# Editing an antibody Fv against ribosomal protein L18

The target is 50S ribosomal protein L18 from Flavobacteriales.

Target sequence: MKGNNRNIRNMNIPRLSVFRSNKEIYVQIIDDINQITLISYSSIIEKKKNNKKMTKSEMSNIVGKKIAEKMLKLKIKKIFVDIKKYRYKGRIKILIEAIRKNGIKI

Starting heavy (HC) and light (LC) chains, each numbered sequentially: VH: QVQLQQSGAELVKPGASVKLSCKASGYTFTDFAMYWVKQRPGQGLEWIGEILLRYNKLNFNEKFKSKATLTVDKSSSTAYMQLSSLTSEDSAVYYCTRRGRDEYWGQGTLVTVSA VL: DIQMTQSPASLSVSVGETVTITCRASENVYNFLAWYQQKQGKSPQLLVYAASNLADGVPSRFSGSGSGTQYSLKINSLQSEDFGSYYCQHKDPGTLTFGGGTKLEIK

Backbone model:
């Protein structure tokens, strides 16, 4: 049972949840106390707002920047990162480092 | 034990306003979001809007943004929803709901708009 | 806004049967989908959250599944207390959408 790992974490700190497919990356900032999503952003949303051709790596960086900006507007300055079964490399690493670079403590 | 106690049934005339209350107990009121749901007789559920108390943020279904006003009184742990410019389309049961790992619903308040 | 299309709208079945109710989203909802049960005259009750997790106290004959845009609620060996209406729900930041509902009736 994985409940012990979740019992250790500070539930007052929002959780970043990532979903990744071959084409897209989607992030949510979740309040686990309320069981609600506070903010989300995705490569799909970015593509709708911007027709500029981008690599998947460039897109991951932009998604990370945008979600960090939205967090700061809600005065969320620290998060717990939940990358699920993904490894910390490639697009996931680029996303998380972009969030950190844009003023969020991880 | 968590409870959401809603105000009693309302019979009101078209064009009037009504203010519904939802008194919360058994938990830290300001830690949890509160949202409101409309259900017309024999119809499905419609989300009206929410207050994210931890973040002082209101979110509305655009359909209800000019119809409903959501407020709270933190000292009495009570959420309020005011419905304005009532029409027969506003006749429904209205629920308050506390979000969380466990979800709690009030018993509902029936509003009947009748000429 | 995301549209949630629920099917069937109503279903007439007997105790002991297995039923499946489906919910289709207009776009990917990333497993942020819940199922609610509403018995006549009562407030809704959460059955399933995050597509497949049973809420506390929900009998194991209920199960949720799906991904992407297609989700299902399955009720194995239907009991008499399971009749009522069922709703799927998706929640985004700033919005919440219910499906149109499925009324489950005794045959």
């Amino acid at each position: 049972m994985k409940g012990n790992n979740r019992n250790i974490r500070n539930m007052n700190i929002p959780r970043l949840s990532v979903f990744r497919s071959n084409k897209e990356i989607y992030v949510q900032i979740i309040d686990d106390i309320n069981q609600i999503t506070l903010i989300s952003y995705s490569s799909i949303i970015e593509k709708k707002k911007n027709n500029k051709k981008m690599t998947k790596s460039e897109m991951s960086n932009i998604v990370g920047k945008k979600i960090a900006e939205k967090m700061l507007k809600l005065k969320i300055k620290k998060i717990f990162v939940d990358i699920k079964k993904y490894r910390y490399k490639g697009r996931i690493k680029i996303l998380i480092e972009a969030i950190r670079k844009n003023g969020i403590k991880i | 034990q968590v409870q959401l106690q809603q105000s009693g049934a309302e019979l009101v005339k078209p064009g009037a306003s009504v203010k519904l209350s939802c008194k919360a107990s058994g938990y830290t009121f300001t830690d949890f979001a509160m949202y409101w749901v409309k259900q017309r007789p024999g119809q499905g559920l419609e989300w009206i809007g929410e207050i994210l108390l931890r973040y002082n943020k209101l979110n509305f279904n655009e359909k209800f943004k000019s119809k409903a006003t959501l407020t709270v009184d933190k000292s009495s742990s009570t959420a309020y929803m005011q419905l304005s410019s009532l029409t027969s389309e506003d006749s429904a049961v209205y629920y308050c709901t506390r979000r969380g790992r466990d979800e709690y619903w009030g018993q509902g308040t029936l509003v009947t708009v009748s000429a | 806004d995301i549209q949630m299309t629920q099917s069937p709208a109503s279903l007439s079945v007997s105790v002991g049967e297995t039923v499946t109710i489906t919910c289709r989203a207009s776009e990917n909802v990333y497993n942020f989908l819940a199922w609610y049960q509403q018995k006549q005259g009562k407030s809704p009750q959460l059955l399933v959250y995050a597509a497949s997790n049973l809420a506390d106290g929900v009998p194991s004959r209920f199960s949720g599944s799906g991904s992407g845009t297609q989700y299902s609620l399955k009720i194995n060996s239907l009991q008499s207390e399971d009749f009522g209406s069922y709703y799927c729900q998706h929640k985004d930041p700033g919005t919440l959408t219910f499906g149109g509902g499925t009324k489950l009736e005794i045959k």

All structures and binding changes here are computed, not measured.

## Step 1: HC Arg101 to Trp

Problem: HC Arg101 rests against target Gln35. What happens with Trp there?

Solution: The edit is predicted to be deleterious and is dropped. Trp cannot be placed reliably, so contacts offer no explanation.

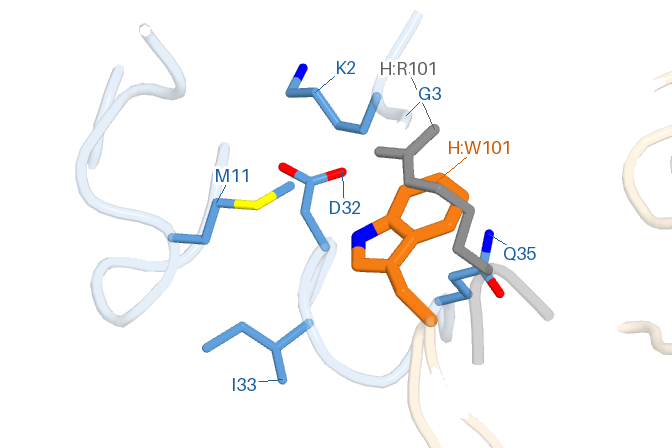
HC Arg101 (gray) to Trp (orange), with target residues in blue, including Asp32, Ile33 and Gln35. Each close-up shows one of several predicted models, with close polar atoms joined by dashes; the description keeps to bonds found in a majority of the models.

## Step 2: HC Asp31 to Leu and HC Phe32 to Tyr

Problem: HC Asp31 hydrogen-bonds through its backbone to target Asn34, and HC Phe32 contacts target Ile33 and Asn34. How do Leu and Tyr compare?

Solution: The pair outperforms in silico and becomes the parent sequence, the base for further edits. Leu keeps the backbone bond, Tyr contacts Ile33, and HC Arg54 settles against target Asn12. Neither edit can be credited alone.

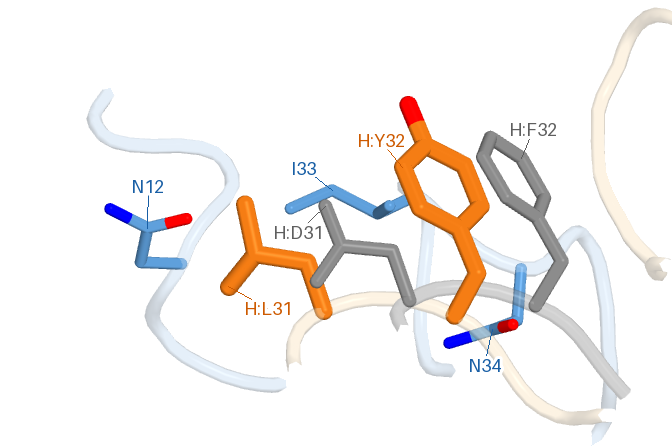
HC Asp31 to Leu and Phe32 to Tyr, with target Asn12, Ile33 and Asn34.

## Step 3: LC Phe32 to Asn

Problem: LC Phe32 lies against target Gln28. What does a smaller, polar Asn do?

Solution: It is predicted to stabilize the complex and is kept. Asn only grazes target Tyr26, Gln28 and Thr37, but an amide may suit their polar groups better than a ring.

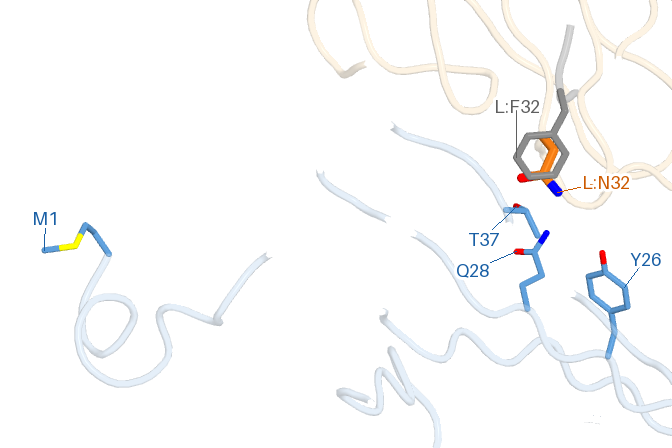
LC Phe32 to Asn, with target Tyr26, Gln28 and Thr37.

## Step 4: HC Arg54 to His and LC Asn32 to His

Problem: HC Arg54 bonds to target Asn12's backbone and forms a salt bridge with target Asp31. LC Asn32 grazes target Tyr26, Gln28 and Thr37. What if both become His?

Solution: The pair comes out behind in the prediction and is discarded. Both histidines make only glancing contact, and LC Tyr30 loses target Tyr26. Either edit could be responsible.

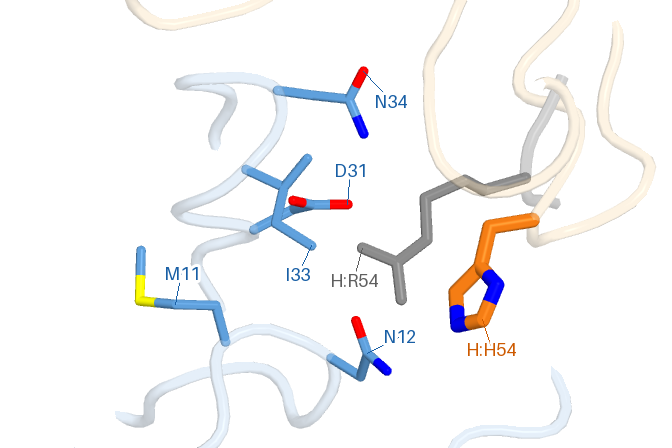
HC Arg54 to His, with target Asn12 and Asp31.

## Step 5: LC Lys91 to Asn

Problem: LC Lys91 leans on target Ile36. How does Asn fare?

Solution: Predicted to be beneficial, it joins the parent sequence. Asn hydrogen-bonds to target Thr37's backbone, and HC Arg99 to target Gln35's. A short, neutral side chain may fit this strand better.

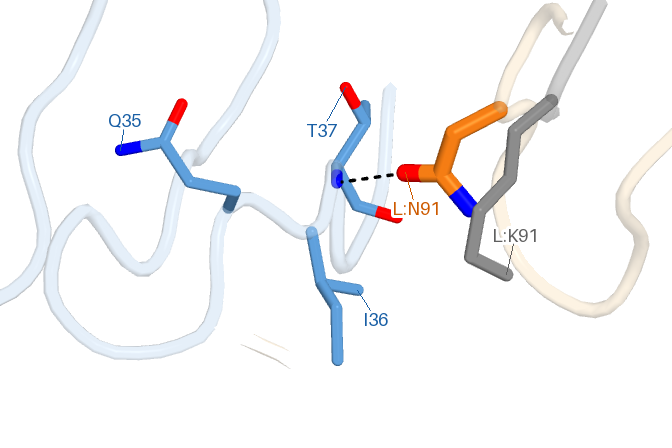
LC Lys91 to Asn, with target Gln35, Ile36 and Thr37.

## Step 6: HC Tyr32 to Ile and LC Tyr30 to Ser

Problem: HC Tyr32 contacts target Ile33, while LC Tyr30 meets target Phe19 and Tyr26. What follows from Ile and Ser, respectively?

Solution: The pair is predicted to be severely damaging and is dropped. Ile only brushes the target, Ser has no stable contact, and hydrogen bonds to target Gln28, Gln35 and Thr37 vanish. Lost aromatic packing at either site is a plausible cause.

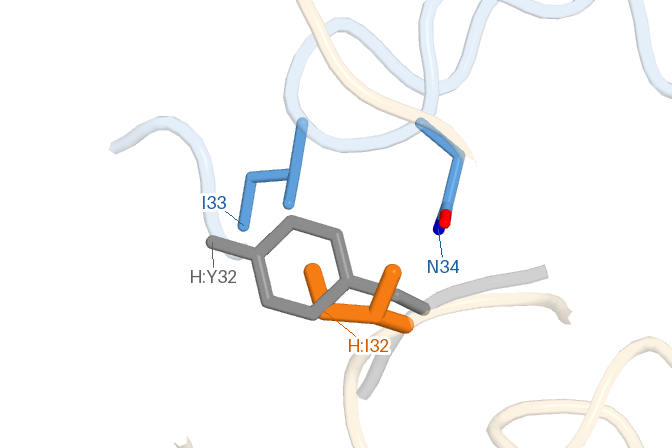
HC Tyr32 to Ile, with target Ile33 and Asn34.

## Step 7: HC Arg54 to Glu

Problem: HC Arg54 engages target Asn12 and Asp31. What does reversing its charge with Glu do?

Solution: Glu underperforms in silico, so Arg stays. The new carboxylate sits near target Asp31, probably repelling it, and LC Asn32 loses a hydrogen bond to target Gln28.

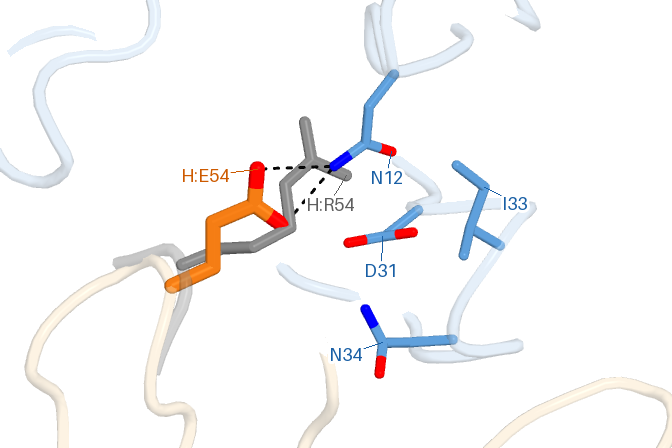
HC Arg54 to Glu, with target Asn12 and Asp31.

## Step 8: LC Asp92 to Leu

Problem: LC Asp92 skims target Thr37. Does Leu change anything?

Solution: The edit is predicted to be advantageous and is carried forward. Leu only skims target Tyr26 and Thr37, while LC Asn91 loses its bond to Thr37 and HC Arg99 its contact with target Asn34. These contacts do not explain the gain.

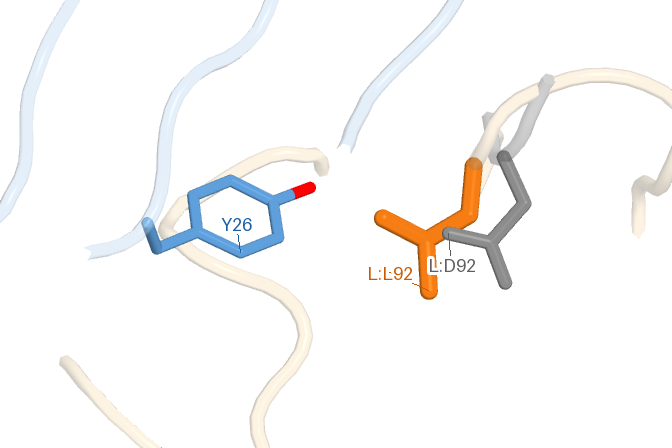
LC Asp92 to Leu, with target Tyr26.

## Step 9: HC Ala33 to Asp

Problem: HC Ala33's backbone hydrogen-bonds to target Asn34. How does Asp compare?

Solution: It is predicted to destabilize the complex greatly, and Ala stays. Asp's position is uncertain, though extra bulk and charge near target Asp31 and Ile36 might be hard to accommodate.

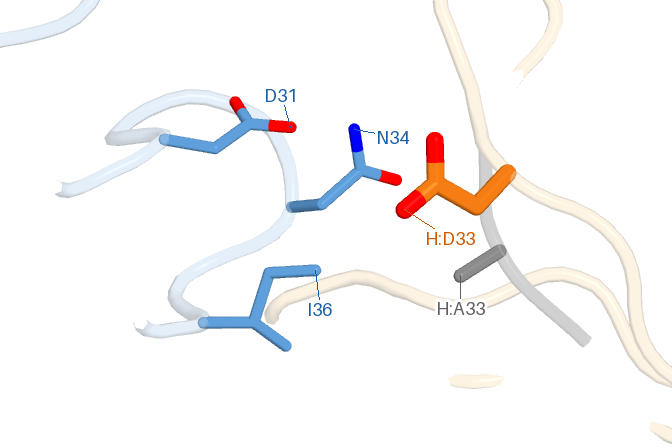
HC Ala33 to Asp, with target Asp31, Asn34 and Ile36.

## Step 10: LC Asn32 to Lys

Problem: LC Asn32 now hydrogen-bonds to target Gln28 and Thr37. What does Lys bring?

Solution: Lys comes out behind in the prediction and is dropped. It merely brushes target Gln28, Ile30 and Thr37, and LC Tyr49 loses target Gln35, although HC Lys57 gains target Leu74. The short amide probably offers better bonding geometry.

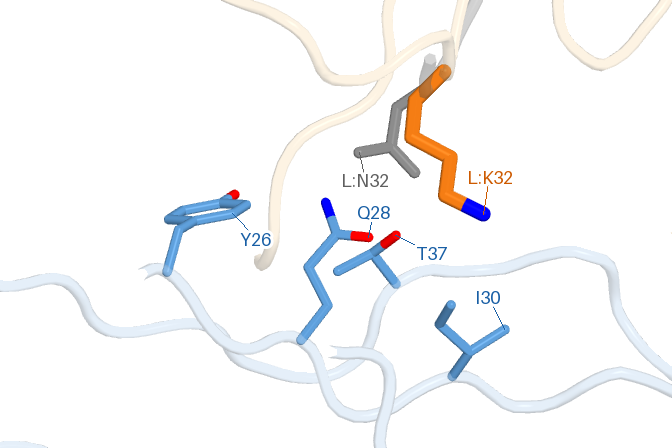
LC Asn32 to Lys, with target Gln28, Ile30 and Thr37.

## Step 11: LC Asp56 to Tyr

Problem: LC Asp56 has no lasting target contact. What does the larger Tyr do?

Solution: The edit is predicted to be neutral and is not kept. Tyr finds no stable partner either, which likely explains the result.

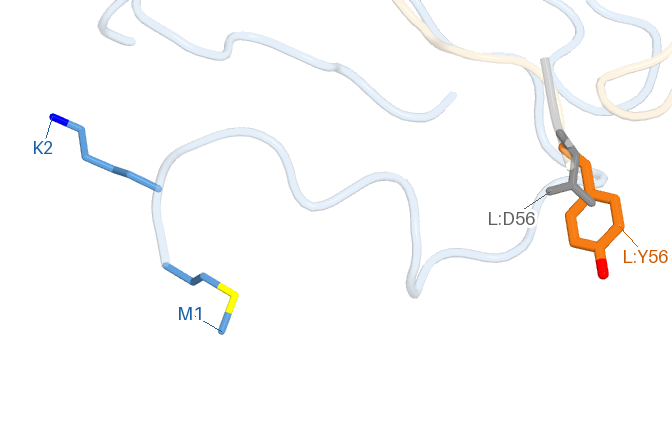
LC Asp56 to Tyr, with target Met1 and Lys2.

## Step 12: HC Arg54 to Lys and LC Tyr30 to Asn

Problem: HC Arg54 engages target Asn12 and Asp31, and LC Tyr30 rests on target Phe19 and Tyr26. How do Lys and Asn fare?

Solution: Together they underperform in silico and are discarded. Lys keeps the Asn12 bond without the salt bridge, and Asn has no lasting contact. Losing the ring may matter, but this step cannot separate the edits.

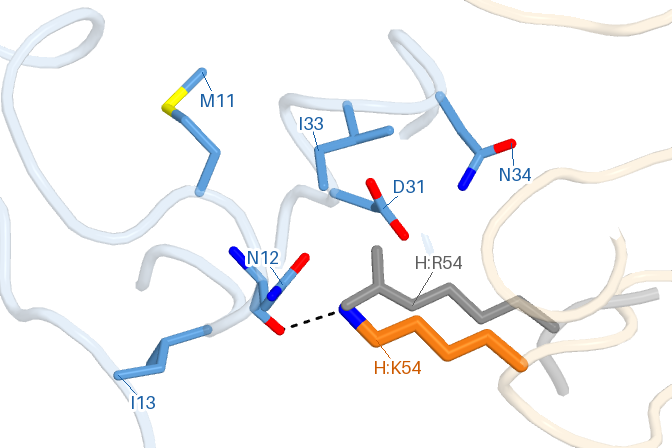
HC Arg54 to Lys, with target Asn12 and Asp31.

## Step 13: LC Asn32 to Ser and LC Pro93 to His

Problem: LC Asn32 bonds to target Gln28 and Thr37, while LC Pro93 lies along target Thr37, Leu38 and Ile39. What happens with Ser and His?

Solution: The pair is predicted to be strongly deleterious and is dropped. Ser just grazes Thr37, and His trades the packing for a hydrogen bond to target Ser40. Either loss may outweigh that bond and the HC contacts gained elsewhere.

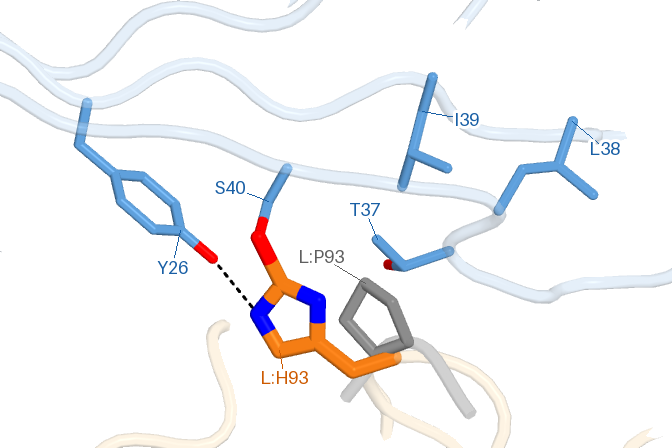
LC Pro93 to His, with target Thr37, Leu38, Ile39 and Ser40.

## Step 14: LC Leu92 to Gly

Problem: LC Leu92 skims target Tyr26 and Thr37. What if Gly removes the side chain?

Solution: Gly is predicted to be tolerated without gain, so Leu stays. Gly brushes Thr37, and LC Pro93 loses target Leu38. This suggests that step 8's benefit comes mainly from removing Asp.

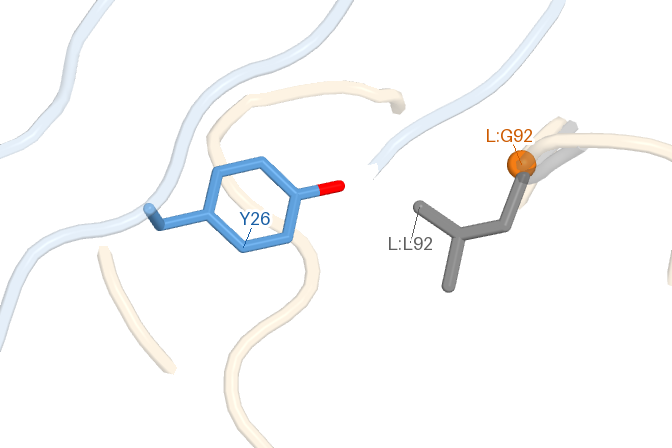
LC Leu92 to Gly, with target Tyr26.

## Step 15: HC Tyr32 to Phe

Problem: HC Tyr32 contacts target Ile33. Does returning to Phe matter?

Solution: The two come out about level in the prediction, and Tyr remains. Phe also contacts Ile33, so the hydroxyl seems dispensable, pointing to HC Leu31 as the likelier source of step 2's gain.

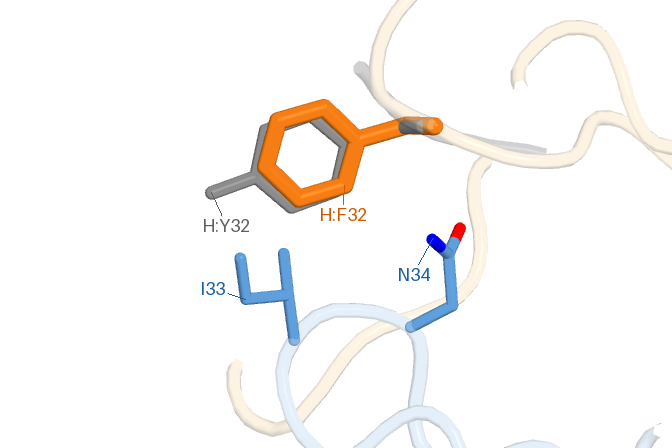
HC Tyr32 to Phe, with target Ile33 and Asn34.

## Step 16: HC Arg54 to Gly

Problem: HC Arg54 touches target Asn12, bonds to its backbone and pairs with target Asp31. How does Gly compare?

Solution: The edit is predicted to be neutral, and the parent sequence stands. Gly makes no stable contact, while HC Arg99 gains one with target Asn34. That may compensate, or the salt bridge may barely repay the cost of shedding water.

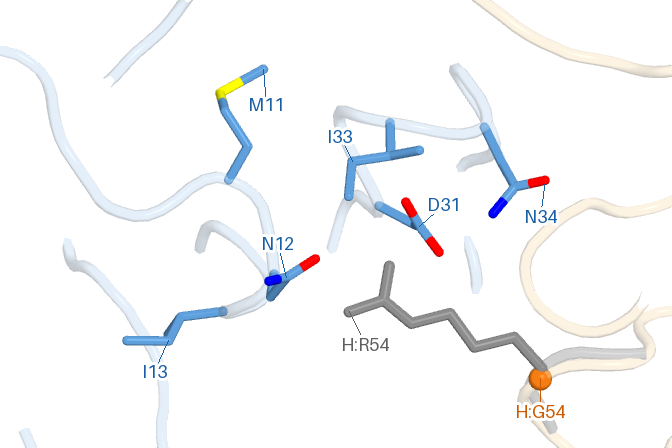
HC Arg54 to Gly, with target Asn12 and Asp31.

## The final design and what the predictions favor

The best design, from step 8, comes out far ahead of the start in the prediction, with a confidently modelled interface. It carries HC Asp31 to Leu, HC Phe32 to Tyr, LC Phe32 to Asn, LC Lys91 to Asn and LC Asp92 to Leu.

Final sequence: VH: QVQLQQSGAELVKPGASVKLSCKASGYTFTLYAMYWVKQRPGQGLEWIGEILLRYNKLNFNEKFKSKATLTVDKSSSTAYMQLSSLTSEDSAVYYCTRRGRDEYWGQGTLVTVSA VL: DIQMTQSPASLSVSVGETVTITCRASENVYNNLAWYQQKQGKSPQLLVYAASNLADGVPSRFSGSGSGTQYSLKINSLQSEDFGSYYCQHNLPGTLTFGGGTKLEIK

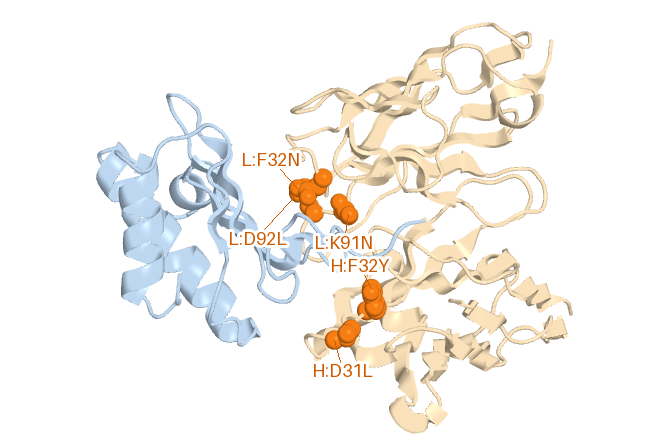
The final complex, with the target pale blue, the binder pale orange and edited side chains as orange spheres.

The modelled interface follows target Ile33 through Ile39. The backbones of HC Leu31, Ala33 and Gly100 hold target Asn34, while HC Tyr55, Arg99 and Arg101 meet target Leu38, Ile36 and Gln35, respectively.

The predictions favor a small Ala at HC 33, Arg over Trp at HC 101, and short amides at LC 32 and 91. Paired edits suggest, less firmly, Leu at HC 31, aromatic rings at HC 32 and LC 30, and Pro at LC 93. The predictions disfavor acids at HC 33, HC 54 and LC 92, and Lys at LC 32 and 91. At HC 54, avoiding negative charge appears to matter more than keeping the salt bridge.